How do you grip a helix that bristles with lysine and arginine but also exposes greasy methionine and valine? A binder has to cover the nonpolar surface while accommodating the charges around it. That is the problem this site on the ribonuclease P protein component poses for a nanobody. Every structure and binding effect here is predicted, not measured.

The target sequence: MRVRSGKHFERAYRQGSRARAEQLLVVAMENGLGTTRLGLSVGKRIWKHAHRRNRVRRVFREAFRLTYQDLPEGVDLILIPASSQLEPDLEQVKRELVMLAHKAHQRLLQKQAESEDPA

The starting nanobody: QVKLQESGGGLVQPGESLTLSCAVSVRTSTMEMMGWYRQAPGKQREMVASILNSGFTVYLDSVKGRFTVSRDNTKNTVKLQMNSLKPEDTAIYYCNADREIRGRDYHYWGQGTQVTVSS

This is the structural model for those sequences.
């Protein structure tokens, strides 16, 4: 499942919670759906060589597909390369995705609990 | 000033066990994620096991069922129990921890400890 709207990316960046590791940065936001959705932020402005850009996107999509059952439910996850020169390793991206998605989701839930705590 | 110091590495036979320990110079209750990476000769460093402050864990597929990561915030340690060791587990093992301070992520690394499983 993929996030396709630029307004969704902008909202997630502004309101979501983030976590970063060696190859991957993950932004998480609740989506109110029964599914978890993928967004990719691998743009031409930073990633000028199409074959490198497409390889990063392909590895990130494959990692999401292979780990879907281990991800937090009902979130939008925006995956961002940790550097503009990333040579992605599928197995490392898979592990980072699962850990970072849960870390970002934990931060998001904590932020929501703080805003809903009765004074 | 955060210092991570690994111990417990060594030379073992296939099928044997080792316990790696990492002493952290600050309260580990402030660390959102702690864990272990490894780097074998000629290979990229890879995440082996990670544990969130919540207790959630992620493992490299090839070590699932054999390795167990744990953290003890009263002793400020993170440990890796490594059972049924194989020659392909031979690597330098690095302790890792991270935390967020005022919206910024800080990552800390130990110097590494060698684990050698004779073939």
């Amino acid at each position: 499942m993929r996030v396709r709207s630029g307004k969704h990316f902008e909202r997630a960046y502004r309101q979501g919670s983030r976590a970063r590791a060696e190859q991957l940065l993950v932004v998480a936001m609740e989506n109110g759906l029964g599914t978890t959705r993928l967004g990719l932020s691998v743009g031409k402005r930073i990633w000028k060589h199409a074959h490198r850009r497409n390889r990063v996107r392909r590895v990130f999509r494959e990692a999401f597909r292979l780990t879907y059952q281990d991800l937090p439910e009902g979130v939008d996850l925006i995956l961002i390369p940790a550097s503009s020169q990333l040579e992605p390793d599928l197995e490392q991206v898979k592990r980072e995705l699962v850990m970072l998605a849960h870390k970002a989701h934990q931060r998001l839930l904590q932020k929501q609990a703080e805003s809903e705590d009765p004074a | 000033q955060v210092k991570l110091q690994e111990s417990g590495g060594g030379l073992v036979q296939p099928g044997e066990s080792l316990t790696l320990s990492c002493a952290v110079s600050v309260r580990t209750s402030t660390m959102e994620m702690m864990g272990w990476y490894r780097q074998a000769p000629g290979k990229q460093r890879e995440m082996v096991a990670s544990i969130l402050n919540s207790g959630f864990t992620v493992y490299l597929d090839s070590v699932k069922g054999r390795f167990t990561v744990s953290r003890d915030n009263t002793k400020n340690t993170v440990k890796l129990q490594m059972n049924s060791l194989k020659p392909e587990d031979t690597a330098i093992y690095y302790c890792n921890a991270d935390r967020e301070i005022r919206g910024r992520d800080y990552h800390y690394w130990g110097q590494g400890t060698q684990v050698t499983v004779s073939s």

Numbering runs sequentially along each chain, not by an antibody scheme. Each round mutates the incumbent, the best nanobody so far.

## Round 1: F56H and D98Y

The binder's Phe56, in CDR2, rests against target Val98, Met99 and His102, while its Asp98, in CDR3, forms a salt bridge with target Lys103. Against the incumbent, the double mutant likely loses heavily on binding. No reliable pose emerges. Lost charge pairing or a more polar ring could be responsible.

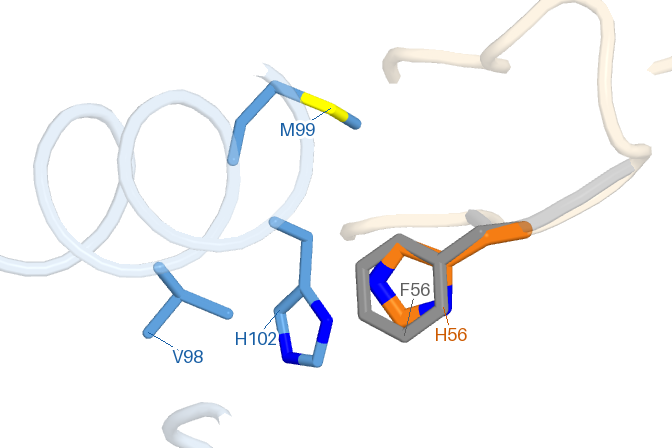
F56H, overlaid on the earlier design's pose near Val98, Met99 and His102, with the old side chain gray, the new one orange and target residues blue. Throughout, dashed lines are the polar contacts of just the one model drawn; a bond that most other predictions lack is treated as absent in the text.

## Round 2: F56L and Y106E

Binder Phe56 changes again, alongside CDR3's Tyr106, which makes no lasting target contact. Predicted binding surpasses the incumbent's, and both mutations carry forward. Leu56 packs only against target His102, but binder Asn53 and Asp105 gain hydrogen bonds to target Gln106 and the Arg20 backbone, respectively. Neither mutation can be credited alone.

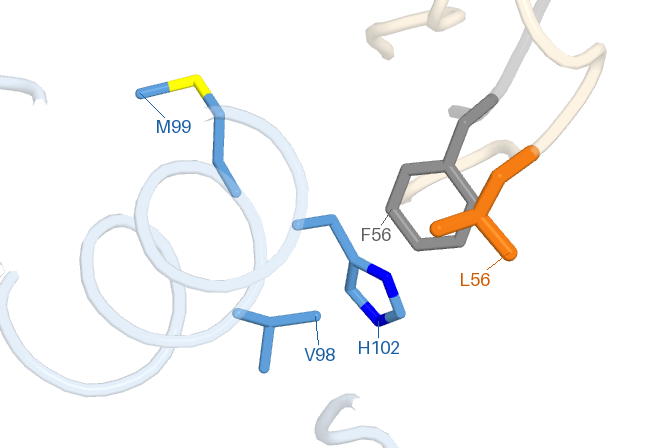
F56L beside target Val98, Met99 and His102.

## Round 3: D105Y

CDR3's Asp105 combines that backbone hydrogen bond with a salt bridge to target Arg107. The variant is modelled as a badly compromised binder, with no dependable pose. A bulky, neutral ring presumably cannot do the carboxylate's job.

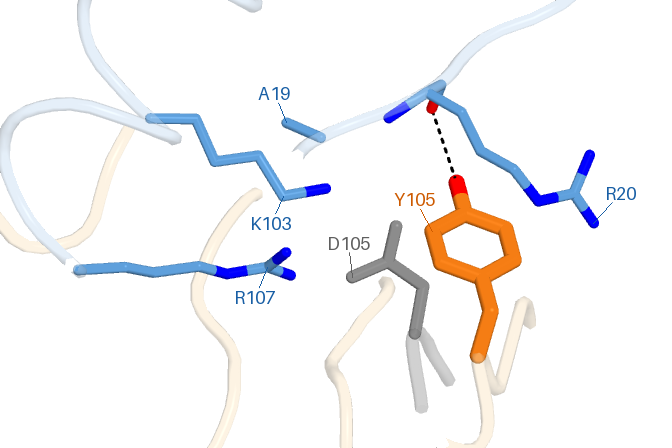
D105Y with target Ala19, Arg20, Lys103 and Arg107.

## Round 4: E100D

CDR3's Glu100 lies against target Arg107. Shortening it is predicted to leave binding essentially unchanged, so the incumbent stays. Asp100 keeps the contact. Binder Asp105 gains a salt bridge to target Lys103, perhaps offsetting contacts lost by binder Leu52 and Asn53.

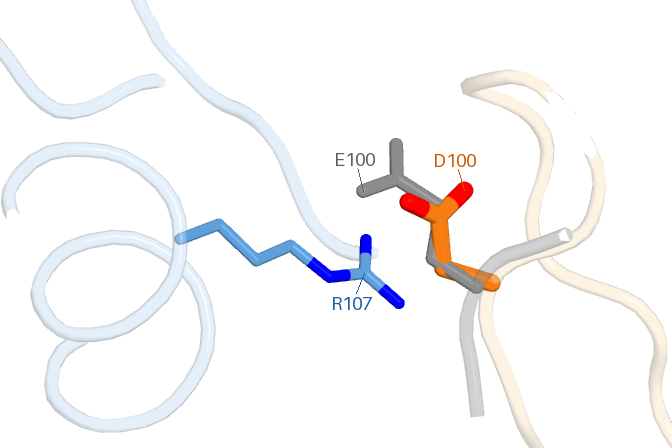
E100D next to target Arg107.

## Round 5: S54T

CDR2's Ser54 only grazes target Gln106. With threonine in place, the nanobody is expected to outbind the incumbent, and it takes over. The contact remains faint and does not explain the gain; threonine's branching might steady the loop.

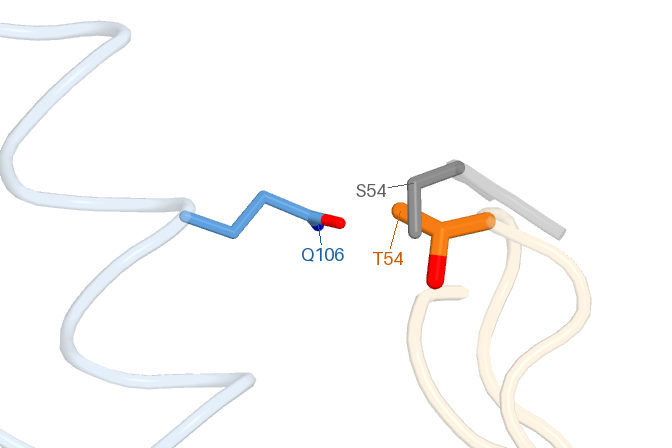
S54T beside target Gln106.

## Round 6: Y59E

Tyr59, in CDR2, brushes target Arg95. Predicted affinity falls below the incumbent's. Glu59 forms no salt bridge with that arginine, though binder Tyr37 picks up target Glu22. The contacts leave the loss unexplained, but the ring may support the nanobody's own structure.

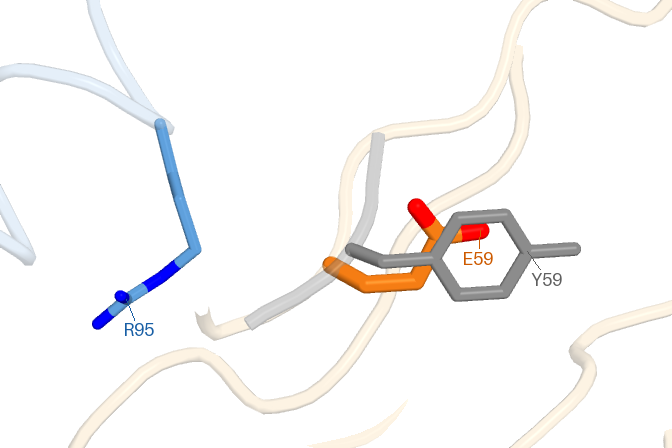
Y59E near target Arg95.

## Round 7: E32R

CDR1's Glu32 packs against target Lys103 and forms a salt bridge with Arg107. The charge reversal likely loses to the incumbent by a wide margin. Arg32 merely skims target Lys103, Gln106 and Gln110. Attraction has probably become repulsion, and a new bridge from binder Asp105 to Lys103 does not compensate.

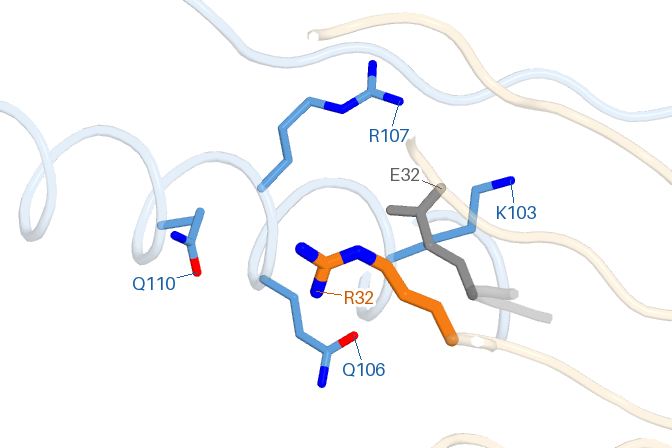
E32R among target Lys103, Gln106, Arg107 and Gln110.

## Round 8: N53H

CDR2's Asn53 now makes only glancing contact with target Gln106. The variant's computed binding exceeds the incumbent's, so His53 is kept. It packs against Gln106, plausibly because a ring offers more surface. Binder Leu56 also takes over from Leu52 against target Met99, and binder Tyr37 meets target Glu22.

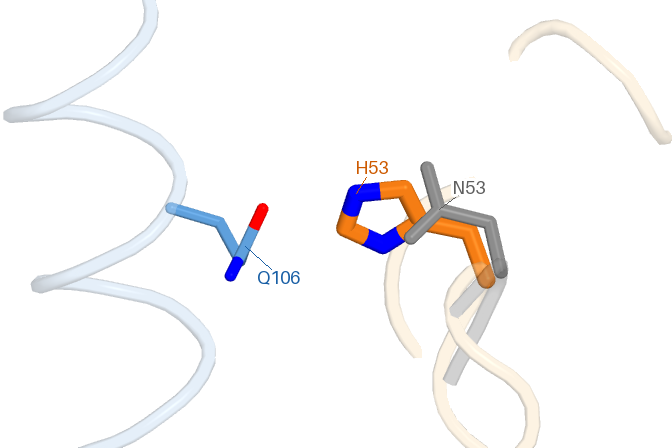
N53H beside target Gln106.

## Round 9: Y59F

This mutation removes the hydroxyl from binder Tyr59, at the fringe of target Arg95. The variant is modelled as equivalent to the incumbent, which stays. Phe59 makes the same faint contact, suggesting the hydroxyl contributes little.

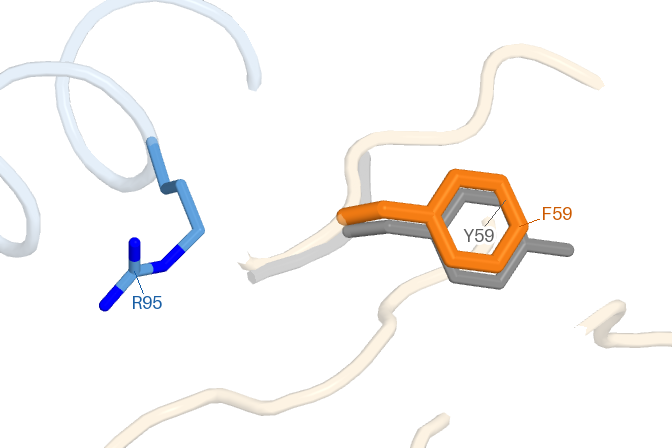
Y59F near target Arg95.

## Round 10: Y59W

Binder Tyr59, still just brushing target Arg95, gets a larger ring. This is predicted to make a poorer binder than the incumbent. Trp59 gets no better hold on the arginine, although binder Leu52 regains target Met99. With glutamate also disfavored, a single aromatic ring may best fit the nanobody here.

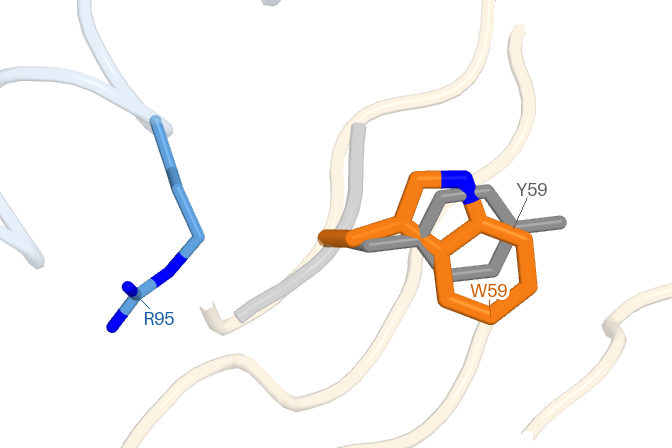
Y59W near target Arg95.

## Round 11: D98T

Binder Asp98, the salt-bridge partner of target Lys103, now changes alone. With threonine in place, the nanobody is expected to fall far short of the incumbent. Thr98 still hydrogen-bonds to the lysine, but a neutral hydroxyl seems a poor substitute for this ion pair.

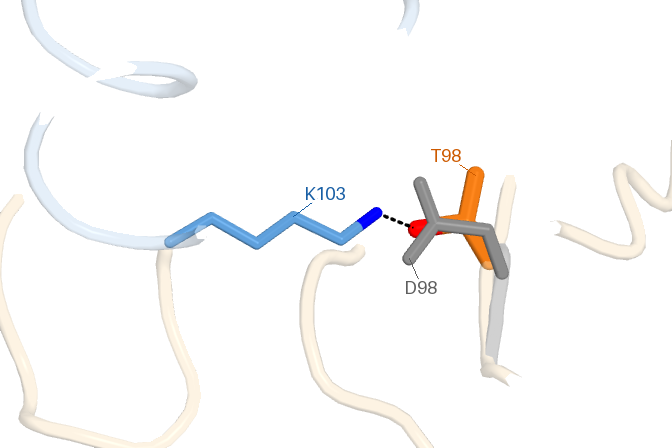
D98T facing target Lys103.

## Round 12: S50A and E100S

CDR2's Ser50 sits against target Met99, and CDR3's Glu100 against target Arg107. Predicted affinity drops sharply from the incumbent's. Both contacts fade, and binder Arg45 loses a salt bridge to target Glu22. Since aspartate was tolerated at binder position 100, lost charge is a suspect, but S50A could also be responsible.

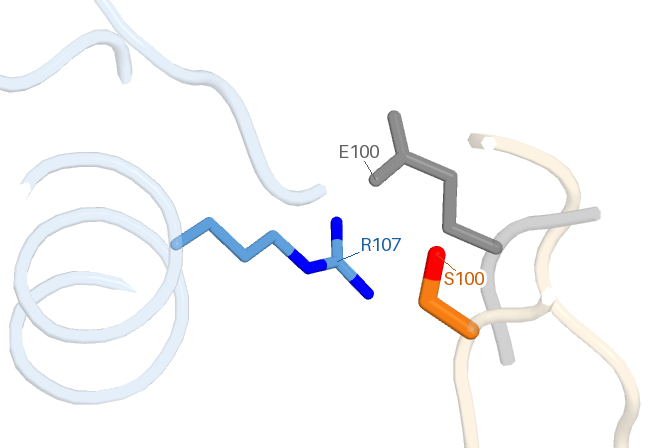
E100S next to target Arg107.

## Round 13: D98E

Binder Asp98, paired with target Lys103, grows by one methylene and keeps its charge. The variant likely loses badly to the incumbent, and no convincing pose is found. Together with threonine's result, this suggests that the position needs both aspartate's charge and its short reach.

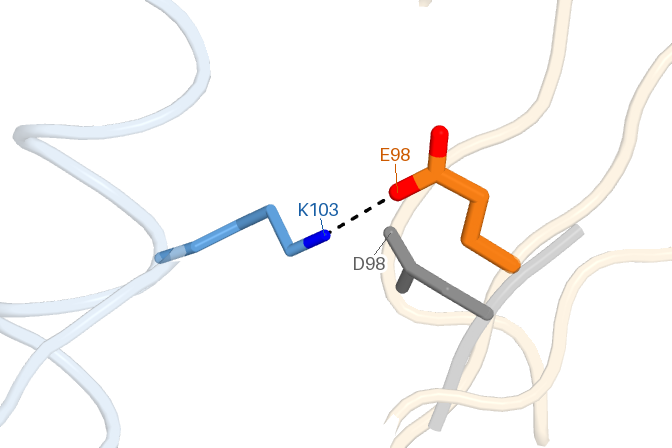
D98E facing target Lys103.

## Round 14: T54N

In the incumbent, binder Thr54 now packs against target Gln106. The variant's predicted binding trails the incumbent's. Asn54 hydrogen-bonds to target His102 instead, and binder Leu52 regains Met99. However, binder Glu32 slips off target Lys103, and binder Tyr37 and Arg45 lose Glu22. These losses apparently outweigh the gains.

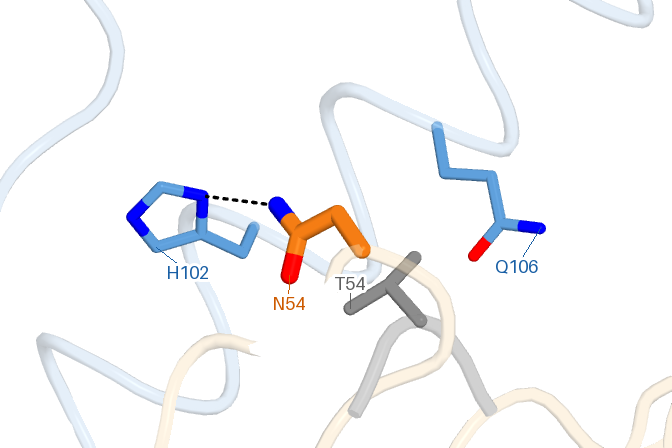
T54N with target His102 and Gln106.

## Round 15: S50Y and V58Q

Binder Ser50 touches target Met99, while Val58, also in CDR2, nestles against target Arg95, Val98 and Met99. The variant is modelled as a far weaker binder than the incumbent. Tyr50 hydrogen-bonds to the backbone of target Arg95 and Met99, and Gln58 to target Asp70 and Arg95. But the pose shifts, and the framework loses contacts with target Glu22 and Gln92. Added bulk or polarity from either mutation may spoil the fit.

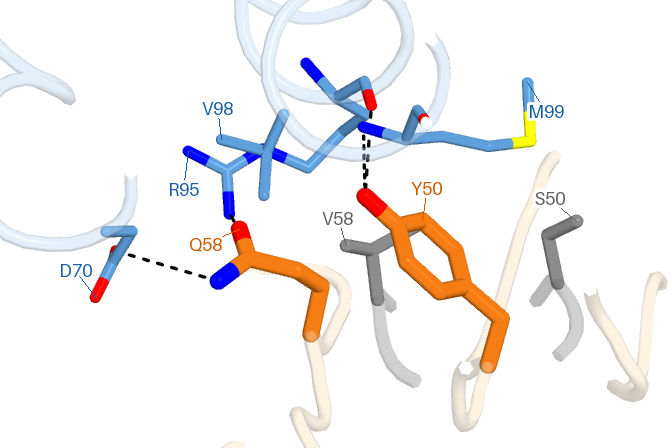
S50Y and V58Q with target Asp70, Arg95, Val98 and Met99.

## Round 16: E32R and V58L

Binder Glu32, the partner of target Lys103 and Arg107, is reversed again, and binder Val58 is enlarged against target Arg95, Val98 and Met99. The pair is predicted to leave a much poorer binder than the incumbent, without a credible pose. E32R was heavily penalized alone, so this says little about leucine.

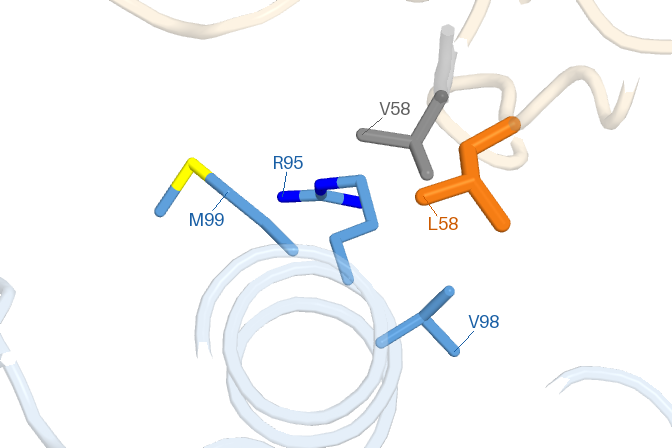
V58L beside target Arg95, Val98 and Met99.

## What this target wants

The best design is the round 8 nanobody, carrying N53H, S54T, F56L and Y106E. It is predicted to bind far better than the start, with moderate confidence in the modelled interface.

Its sequence: QVKLQESGGGLVQPGESLTLSCAVSVRTSTMEMMGWYRQAPGKQREMVASILHTGLTVYLDSVKGRFTVSRDNTKNTVKLQMNSLKPEDTAIYYCNADREIRGRDEHYWGQGTQVTVSS

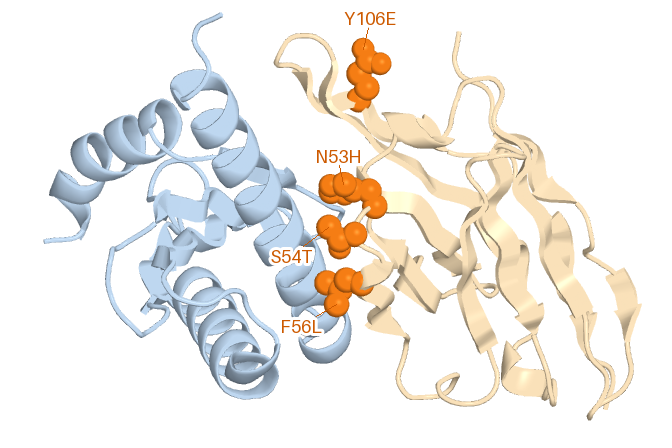
The final complex, with the target pale blue, the binder pale orange and side chains that differ from the start as orange spheres.

The predictions favor acids facing target Lys103 and Arg107: binder Glu32, Asp105 and specifically aspartate at 98, with either acid at 100.

Around target Arg95, Val98, Met99 and His102, the favored design uses mostly nonpolar side chains: binder Met33, Met47, Ser50, Leu52, Leu56, Val58 and Leu60. Their individual contributions were not isolated. Beside target Gln106, the predictions prefer histidine at binder position 53 and threonine at 54. Framework residues Tyr37, Arg45 and Trp109 meet target Glu22, and binder position 59 suits tyrosine or phenylalanine.

The models argue against neutralizing or reversing the acids, lengthening binder Asp98, or giving up existing salt bridges and packing for extra hydrogen bonds.